# An antibody Fv against an archaeal transcriptional regulator

Our target is a transcriptional regulator from Archaeoglobi: MLLREELFTQSGNEKGKKVLKLLARSGVCEVLFKLETGPRKFSQLMFDVKINPGALSRHLKTLVELGAVSKNDLEMYELTEYGRELISILRQFFEVGDYSKLRIRTSYFE

We start from this Fv, with each chain numbered sequentially: VH: QVQLQQSDAELVKPGASVKISCKASGYSFNPNAIHWVKQKPEQGLEWIGYILAAADFKKYNEKFKGKATLTADKSSSTAYMQLNSLTSEDSAVYFCKMGAPGYWGQGTTLTVSS VL: DIVMTQSQKFMSTSLGNRVSVTCKASQNVIFRVAWFQQKPGQSPKTLIYSASYRASGVPDRFTGSGSGTDFTLTINNVQSEDLAEYFCQQSYRLPHTFGGGTKLEIK

Every structure and effect here comes from computing and comparing predicted complexes, and none is measured.

## CDR-H2 and the light-chain loops

Due to heavy-chain A54N, our first substitution, the predicted interaction is badly undermined. The original alanine in CDR-H2 only grazes target Glu65, Leu66 and Gly67, at the end of a helix. With asparagine, the antibody has no reliable placement, so we have no new contacts to inspect. Perhaps a larger side chain lacks room here.

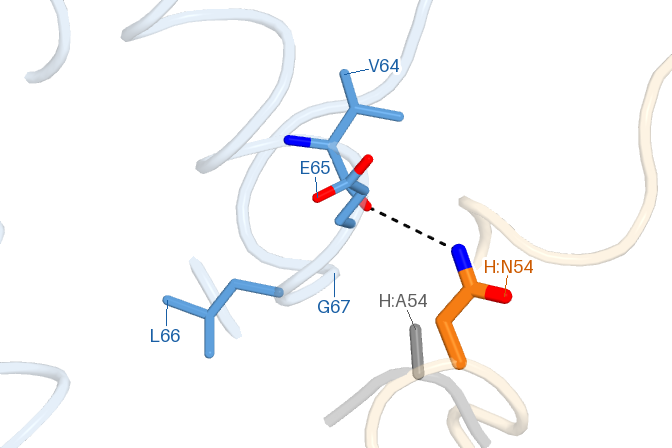
Heavy-chain A54N, with the old side chain in gray, the new one in orange, and target Val64 through Gly67 in blue. Here and below, any dashes link polar atoms that lie close in one sampled model; a bond that most other predictions lack is treated as absent in the text.

For light-chain S50Y, predicted affinity is sharply down. The small CDR-L2 serine rests against target Pro39, whereas the mutant's binding position is uncertain. Aromatic rings often stack well on proline, but a gap that suits serine may be too narrow for one.

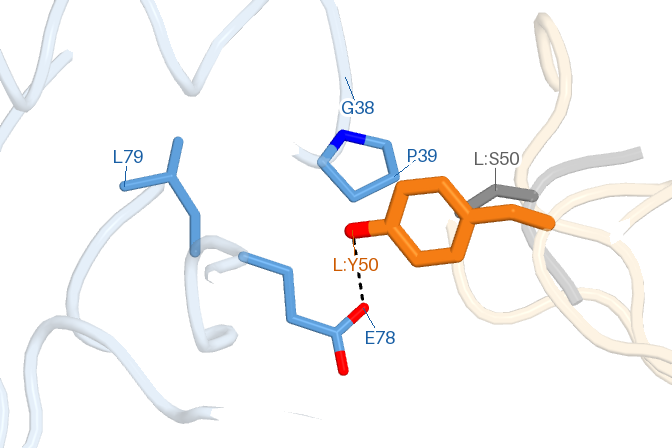
Light-chain S50Y beside target Gly38, Pro39, Glu78 and Leu79.

Carrying light-chain R32D, the antibody is predicted to be a far weaker binder than the running best. The CDR-L1 arginine lies against target Arg84, positive beside positive, yet reversing its charge yields no convincing complex. Arginines can stack their flat ends despite their charge, and a short aspartate may forfeit that packing.

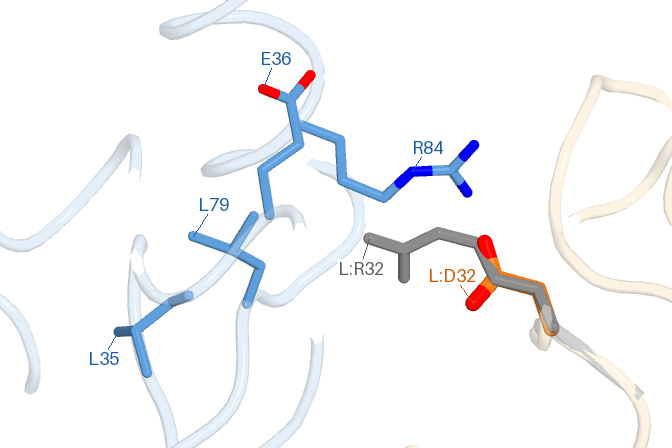
Light-chain R32D, laid onto the earlier design's pose, with target Leu35, Glu36, Leu79 and Arg84.

When heavy-chain Y50R and light-chain L94R are introduced, the modelled complex is much weaker. Beforehand, the CDR-H2 tyrosine leans on target Glu81, and the CDR-L3 leucine brushes target Glu81 and Glu85. Arginines look complementary to those acids, but no dependable arrangement emerges. Shape may outweigh charge, although we cannot separate the two substitutions.

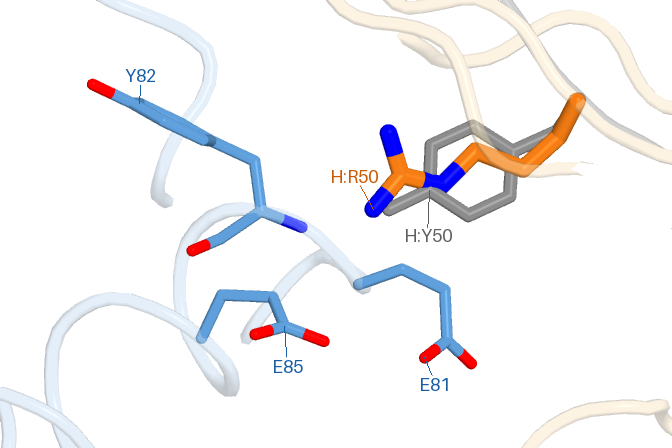
Heavy-chain Y50R, superimposed on the earlier design's pose, with target Glu81, Tyr82 and Glu85.

Due to heavy-chain A54Y, the computed interaction is severely weakened. Alanine's light touch on target Glu65 through Gly67 again gives way to an uncertain placement. Since an amide and an aromatic ring fare alike here, limited space is a reasonable inference.

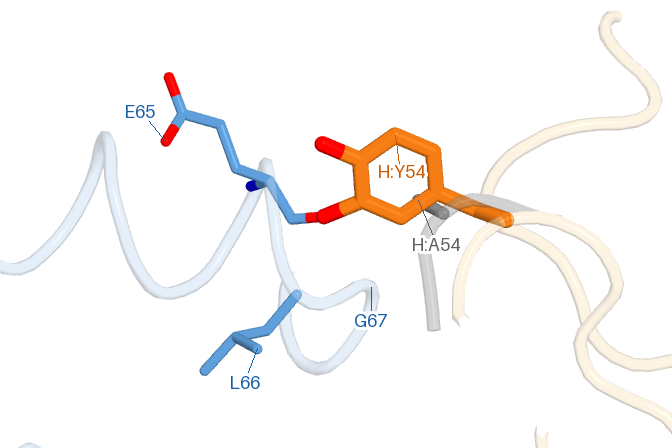
Heavy-chain A54Y near target Glu65, Leu66 and Gly67.

For the mutant combining heavy-chain A55W and F57L, expected affinity drops steeply. Both original CDR-H2 residues touch target Tyr82, and the phenylalanine also reaches target Glu85. The mutant cannot be positioned with confidence. Tryptophan might crowd the target's ring, or leucine might cover it less well.

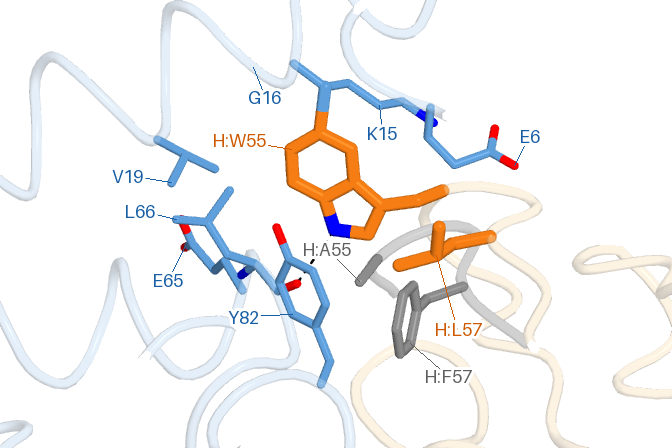
Heavy-chain A55W and F57L among target residues including Lys15, Leu66 and Tyr82.

Carrying heavy-chain A55S and A100G, the antibody is expected to bind far more weakly than the running best. These alanines meet target Tyr82 and Glu78, respectively, and without them the prediction finds no clear binding mode. Serine adds polarity beside a ring, while glycine removes a methyl group and loosens CDR-H3. Either could be costly.

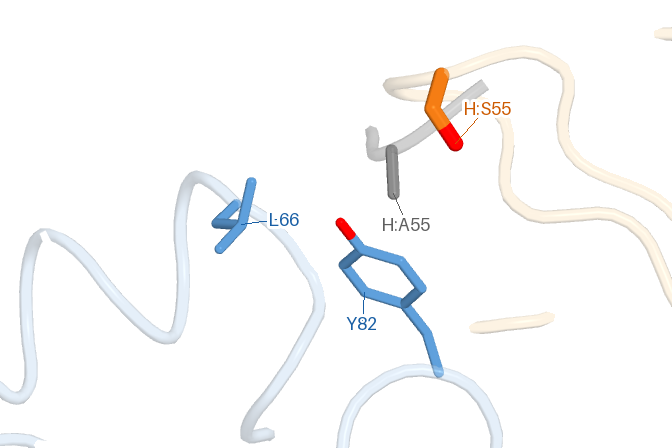
Heavy-chain A55S, laid onto the earlier design's pose, with target Leu66 and Tyr82.

When heavy-chain F57Y and light-chain Y53H are introduced, the predicted complex is far weaker. The phenylalanine covers target Tyr82 and Glu85, and the CDR-L2 tyrosine covers target Pro39 and Met76. Both replacements are more polar and may suit that packing less, but the mutant's geometry is too doubtful to tell us.

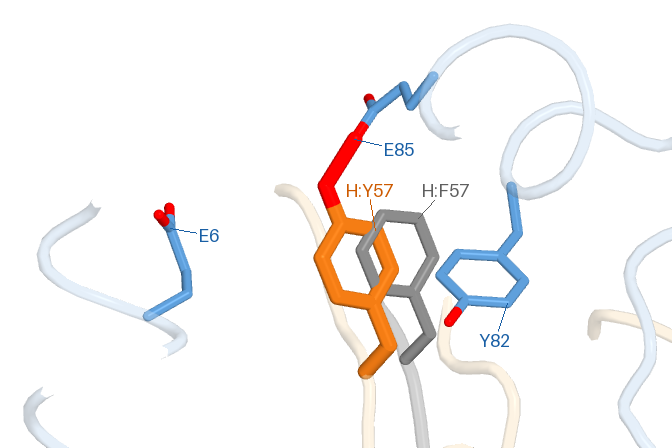
Heavy-chain F57Y beside target Glu6, Tyr82 and Glu85.

## The light-chain framework

Due to light-chain Y49L, the modelled interaction is greatly undermined. This framework tyrosine, just before CDR-L2, hydrogen-bonds to target Asn72 and lies against both it and target Leu74. Leucine offers neither a hydroxyl nor a flat ring, which may be why the mutant has no trustworthy placement.

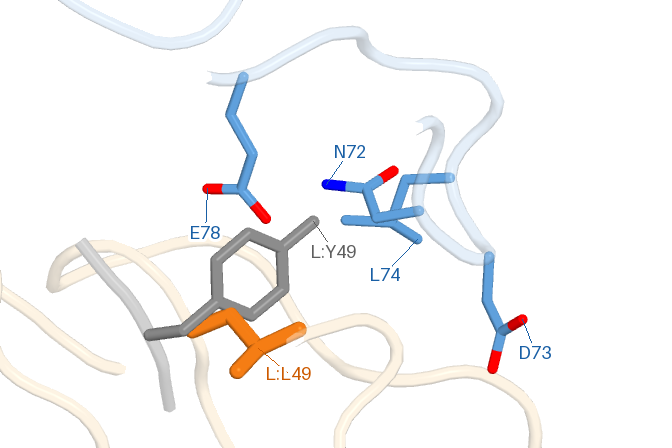
Light-chain Y49L with target Asn72, Asp73, Leu74 and Glu78.

For light-chain Y49R, predicted affinity is also far down. Arginine can donate hydrogen bonds, and target Asp73 and Glu78 are nearby, yet no credible complex results. A flexible, charged side chain seems a poor replacement for a ring against target Leu74. Our running best is still the starting design.

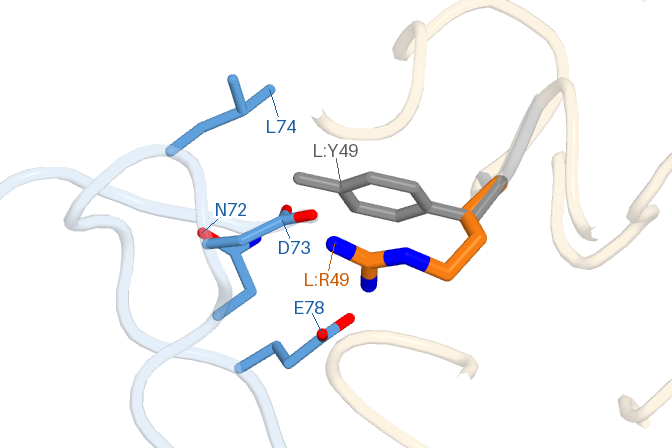
Light-chain Y49R, superimposed on the earlier design's pose, with target Asn72, Asp73, Leu74 and Glu78.

## The heavy chain opposite target Glu81

Carrying heavy-chain G99N, the antibody is predicted to be a stronger binder than the running best. The CDR-H3 glycine has no consistent contact with the target, whereas asparagine hydrogen-bonds to target Glu81. An amide is a natural donor to a carboxylate, and this one apparently adds a bond without sacrificing any packing. We carry it forward.

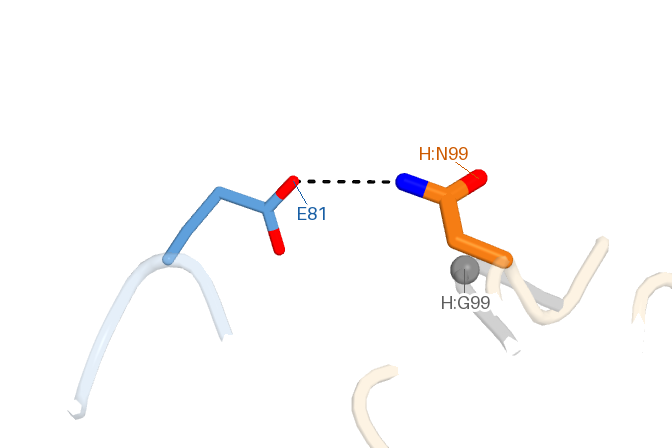
Heavy-chain G99N with target Glu81.

When heavy-chain A33E is introduced, the modelled complex is much tighter. The CDR-H1 alanine makes no lasting contact. Glutamate reaches across to lie against target Thr80 and Glu81, and hydrogen-bonds to that threonine and to the backbone of target Glu81 and Tyr82. Elsewhere, heavy-chain Pro101 now meets target Asp73, and light-chain Leu94 settles onto target Glu81.

Why would an acid suit a spot beside another acid? Target Glu81 begins a helix, and the first turn of a helix exposes backbone NH groups. The new carboxylate probably caps them. This mutant becomes the running best.

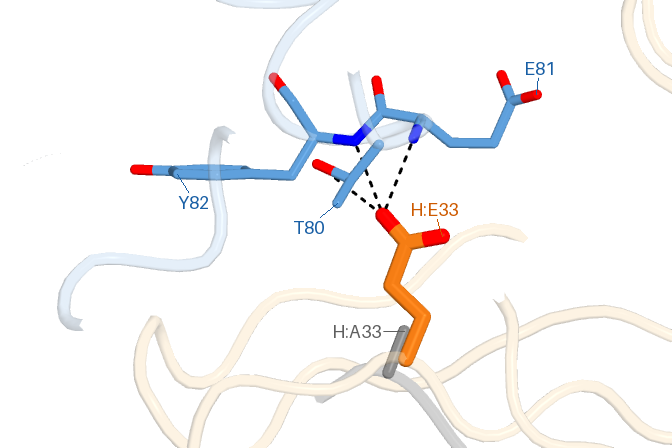
Heavy-chain A33E with target Thr80, Glu81 and Tyr82.

## CDR-H3 and the target's Asp73 loop

With heavy-chain F57M and P101K, the predicted interaction is essentially undisturbed. Methionine keeps the contact with target Tyr82 but gives up target Glu85. Lysine only skims target Lys71 through Asp73, where proline rested on the aspartate. Heavy-chain Lys74 also approaches the like charge of target Lys15, and heavy-chain Tyr50 loses a hydrogen bond that it makes to the backbone of target Tyr82 in the running best. These apparent losses do not explain the even result, and we keep neither substitution.

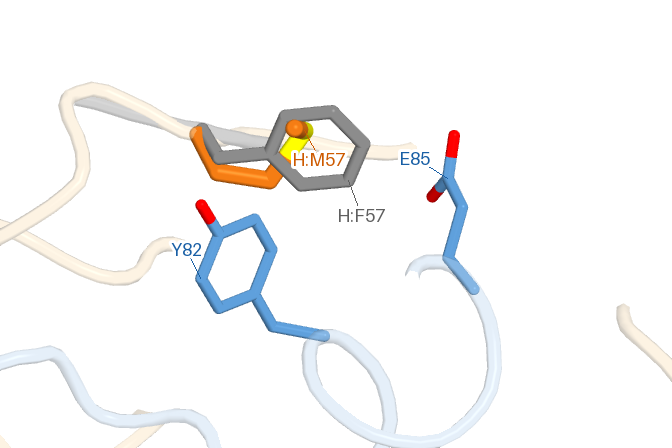
Heavy-chain F57M beside target Tyr82 and Glu85.

For heavy-chain A100I together with light-chain Y49F, predicted affinity is up. Isoleucine sits against target Asn72, whereas alanine touched target Glu78. Phenylalanine gives up the tyrosine's hydrogen bonds, by now to target Asn72 and Asp73, but stays on target Leu74 and picks up target Glu78. In effect, the two positions trade partners.

Around them, heavy-chain Tyr103 gains packing and a hydrogen bond with target Asp73, while heavy-chain Pro101 and light-chain Ser56 release that residue and light-chain Tyr53 leaves target Leu74. Neither substitution can take the credit alone. Still, recalling leucine and arginine at light-chain position 49, we may suspect that the ring matters more than its hydroxyl. Both substitutions join the running best.

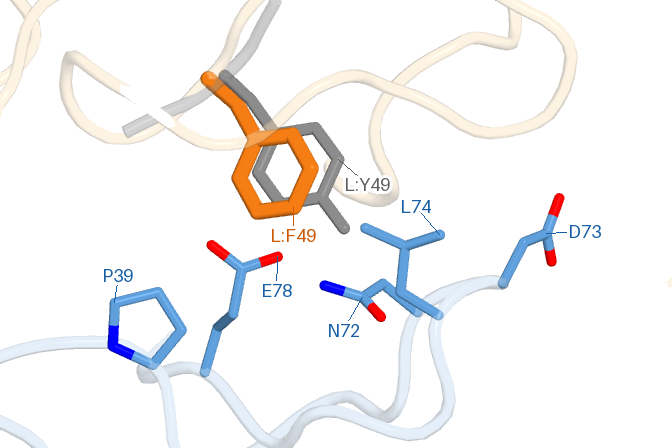
Light-chain Y49F with target Pro39, Asn72, Asp73, Leu74 and Glu78.

Carrying heavy-chain Y103H, the antibody is expected to bind about as well as the running best. Histidine preserves the hydrogen bond to target Asp73 without the tyrosine's packing, suggesting that a donor is enough at this end of CDR-H3. The tyrosine stays.

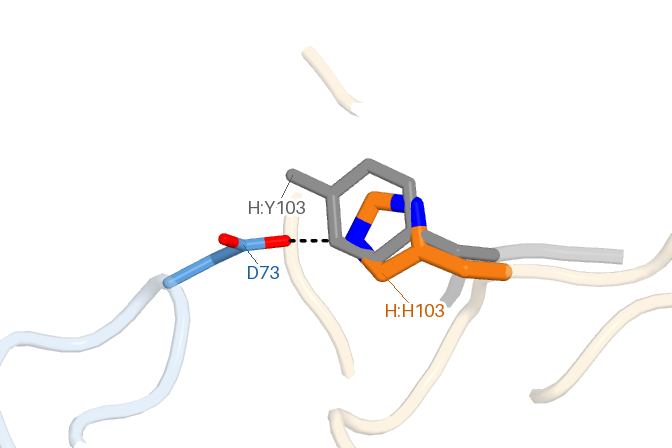
Heavy-chain Y103H with target Asp73.

## CDR-H2 and CDR-L1

When heavy-chain L52G is introduced, the computed complex is about as tight as before. Leucine lies against target Gly67 and Tyr82, and glycine holds neither. The bond from heavy-chain Tyr50 to the target Tyr82 backbone also goes, as does the contact of light-chain Phe49 with target Glu78. The contacts do not show why this costs so little. The running best keeps its leucine.

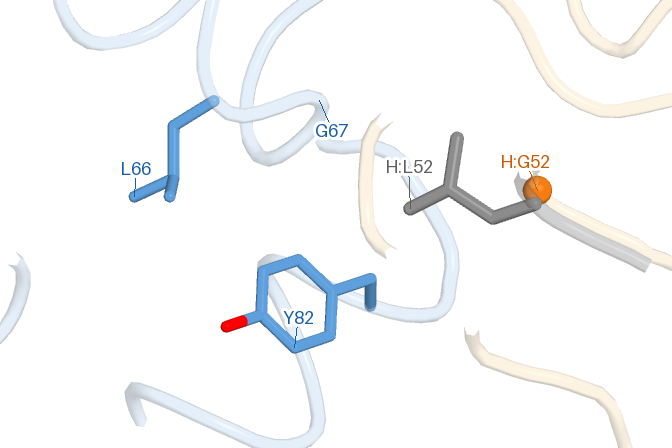
Heavy-chain L52G near target Leu66, Gly67 and Tyr82.

Due to heavy-chain L52F, the predicted interaction is undermined. Phenylalanine keeps leucine's partners and adds target Leu66, while heavy-chain Ile100 gains contact with target Ser70 and Glu78. But heavy-chain Glu33 loses its hydrogen bond to target Thr80, and target Tyr82 loses both its backbone bond with heavy-chain Tyr50 and its packing with heavy-chain Ala55.

The glycine mutant sheds that same backbone bond at no clear cost, so a likelier cause is extra bulk disturbing the glutamate and the nearby fit. We leave this substitution behind.

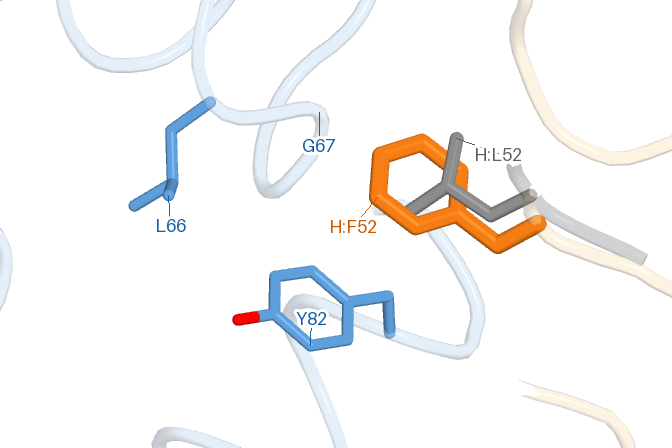
Heavy-chain L52F near target Leu66, Gly67 and Tyr82.

For heavy-chain F57L with light-chain F31Y, predicted affinity is roughly flat. The CDR-L1 tyrosine keeps the ring's contacts with target Glu36, Thr37 and Gly38, and adds hydrogen bonds to the backbone of that glutamate and glycine. Leucine holds target Tyr82 but releases target Glu85. Meanwhile, the backbone of heavy-chain Ala54 bonds to target Lys15, and heavy-chain Tyr50 loses its bond to target Tyr82. Gains and losses may cancel, and the running best stands.

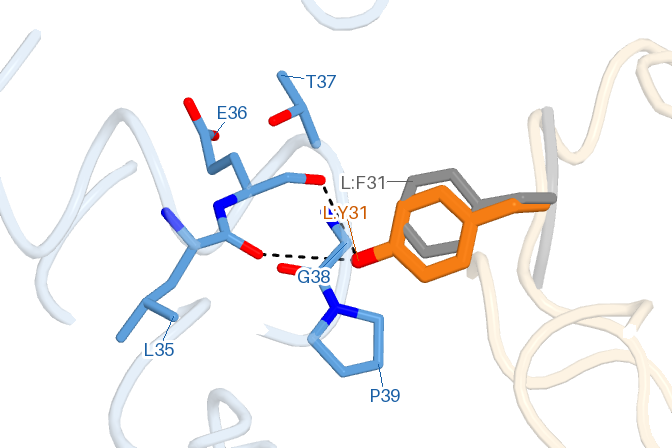
Light-chain F31Y beside target Leu35 through Pro39.

## The whole interface

Our best design overall carries heavy-chain A33E, G99N and A100I with light-chain Y49F. It is predicted to bind far better than the start, through a confidently modelled interface.

Here is its sequence: VH: QVQLQQSDAELVKPGASVKISCKASGYSFNPNEIHWVKQKPEQGLEWIGYILAAADFKKYNEKFKGKATLTADKSSSTAYMQLNSLTSEDSAVYFCKMNIPGYWGQGTTLTVSS VL: DIVMTQSQKFMSTSLGNRVSVTCKASQNVIFRVAWFQQKPGQSPKTLIFSASYRASGVPDRFTGSGSGTDFTLTINNVQSEDLAEYFCQQSYRLPHTFGGGTKLEIK

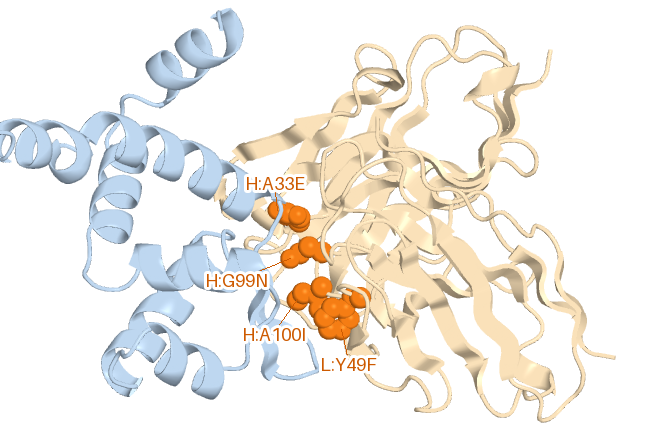
The final complex, with the target in pale blue, the binder in pale orange, and side chains that differ from the start as orange spheres.

So what does this target want? Above all, the predictions favor glutamate at heavy-chain position 33, bonding to target Thr80 and the start of the following helix. They also favor asparagine at heavy-chain position 99, whose partner is target Glu81 at first and target Ser70 in the final complex. Both put hydrogen-bonding side chains where small residues had no regular partner.

Along target Asn72 through Glu78, they favor heavy-chain Ile100 paired with light-chain Phe49, and a donor such as tyrosine or histidine at heavy-chain position 103. Rings provide further packing, with heavy-chain Tyr50 and light-chain His96 on target Glu81, and light-chain Phe31 and Tyr53 along target Glu36 through Pro39. In the improved designs, heavy-chain position 52 tolerates glycine, and position 57 on that chain accepts methionine or leucine, each tested with another substitution.

The predictions disfavor added bulk at heavy-chain positions 52 and 54 and light-chain position 50, and loss of the ring at light-chain position 49. They also caution against replacing a packed side chain merely to match a charge, as with light-chain Arg32. Most of those warnings come from mutants of the starting design with uncertain structures, so their chemical explanations remain inferences.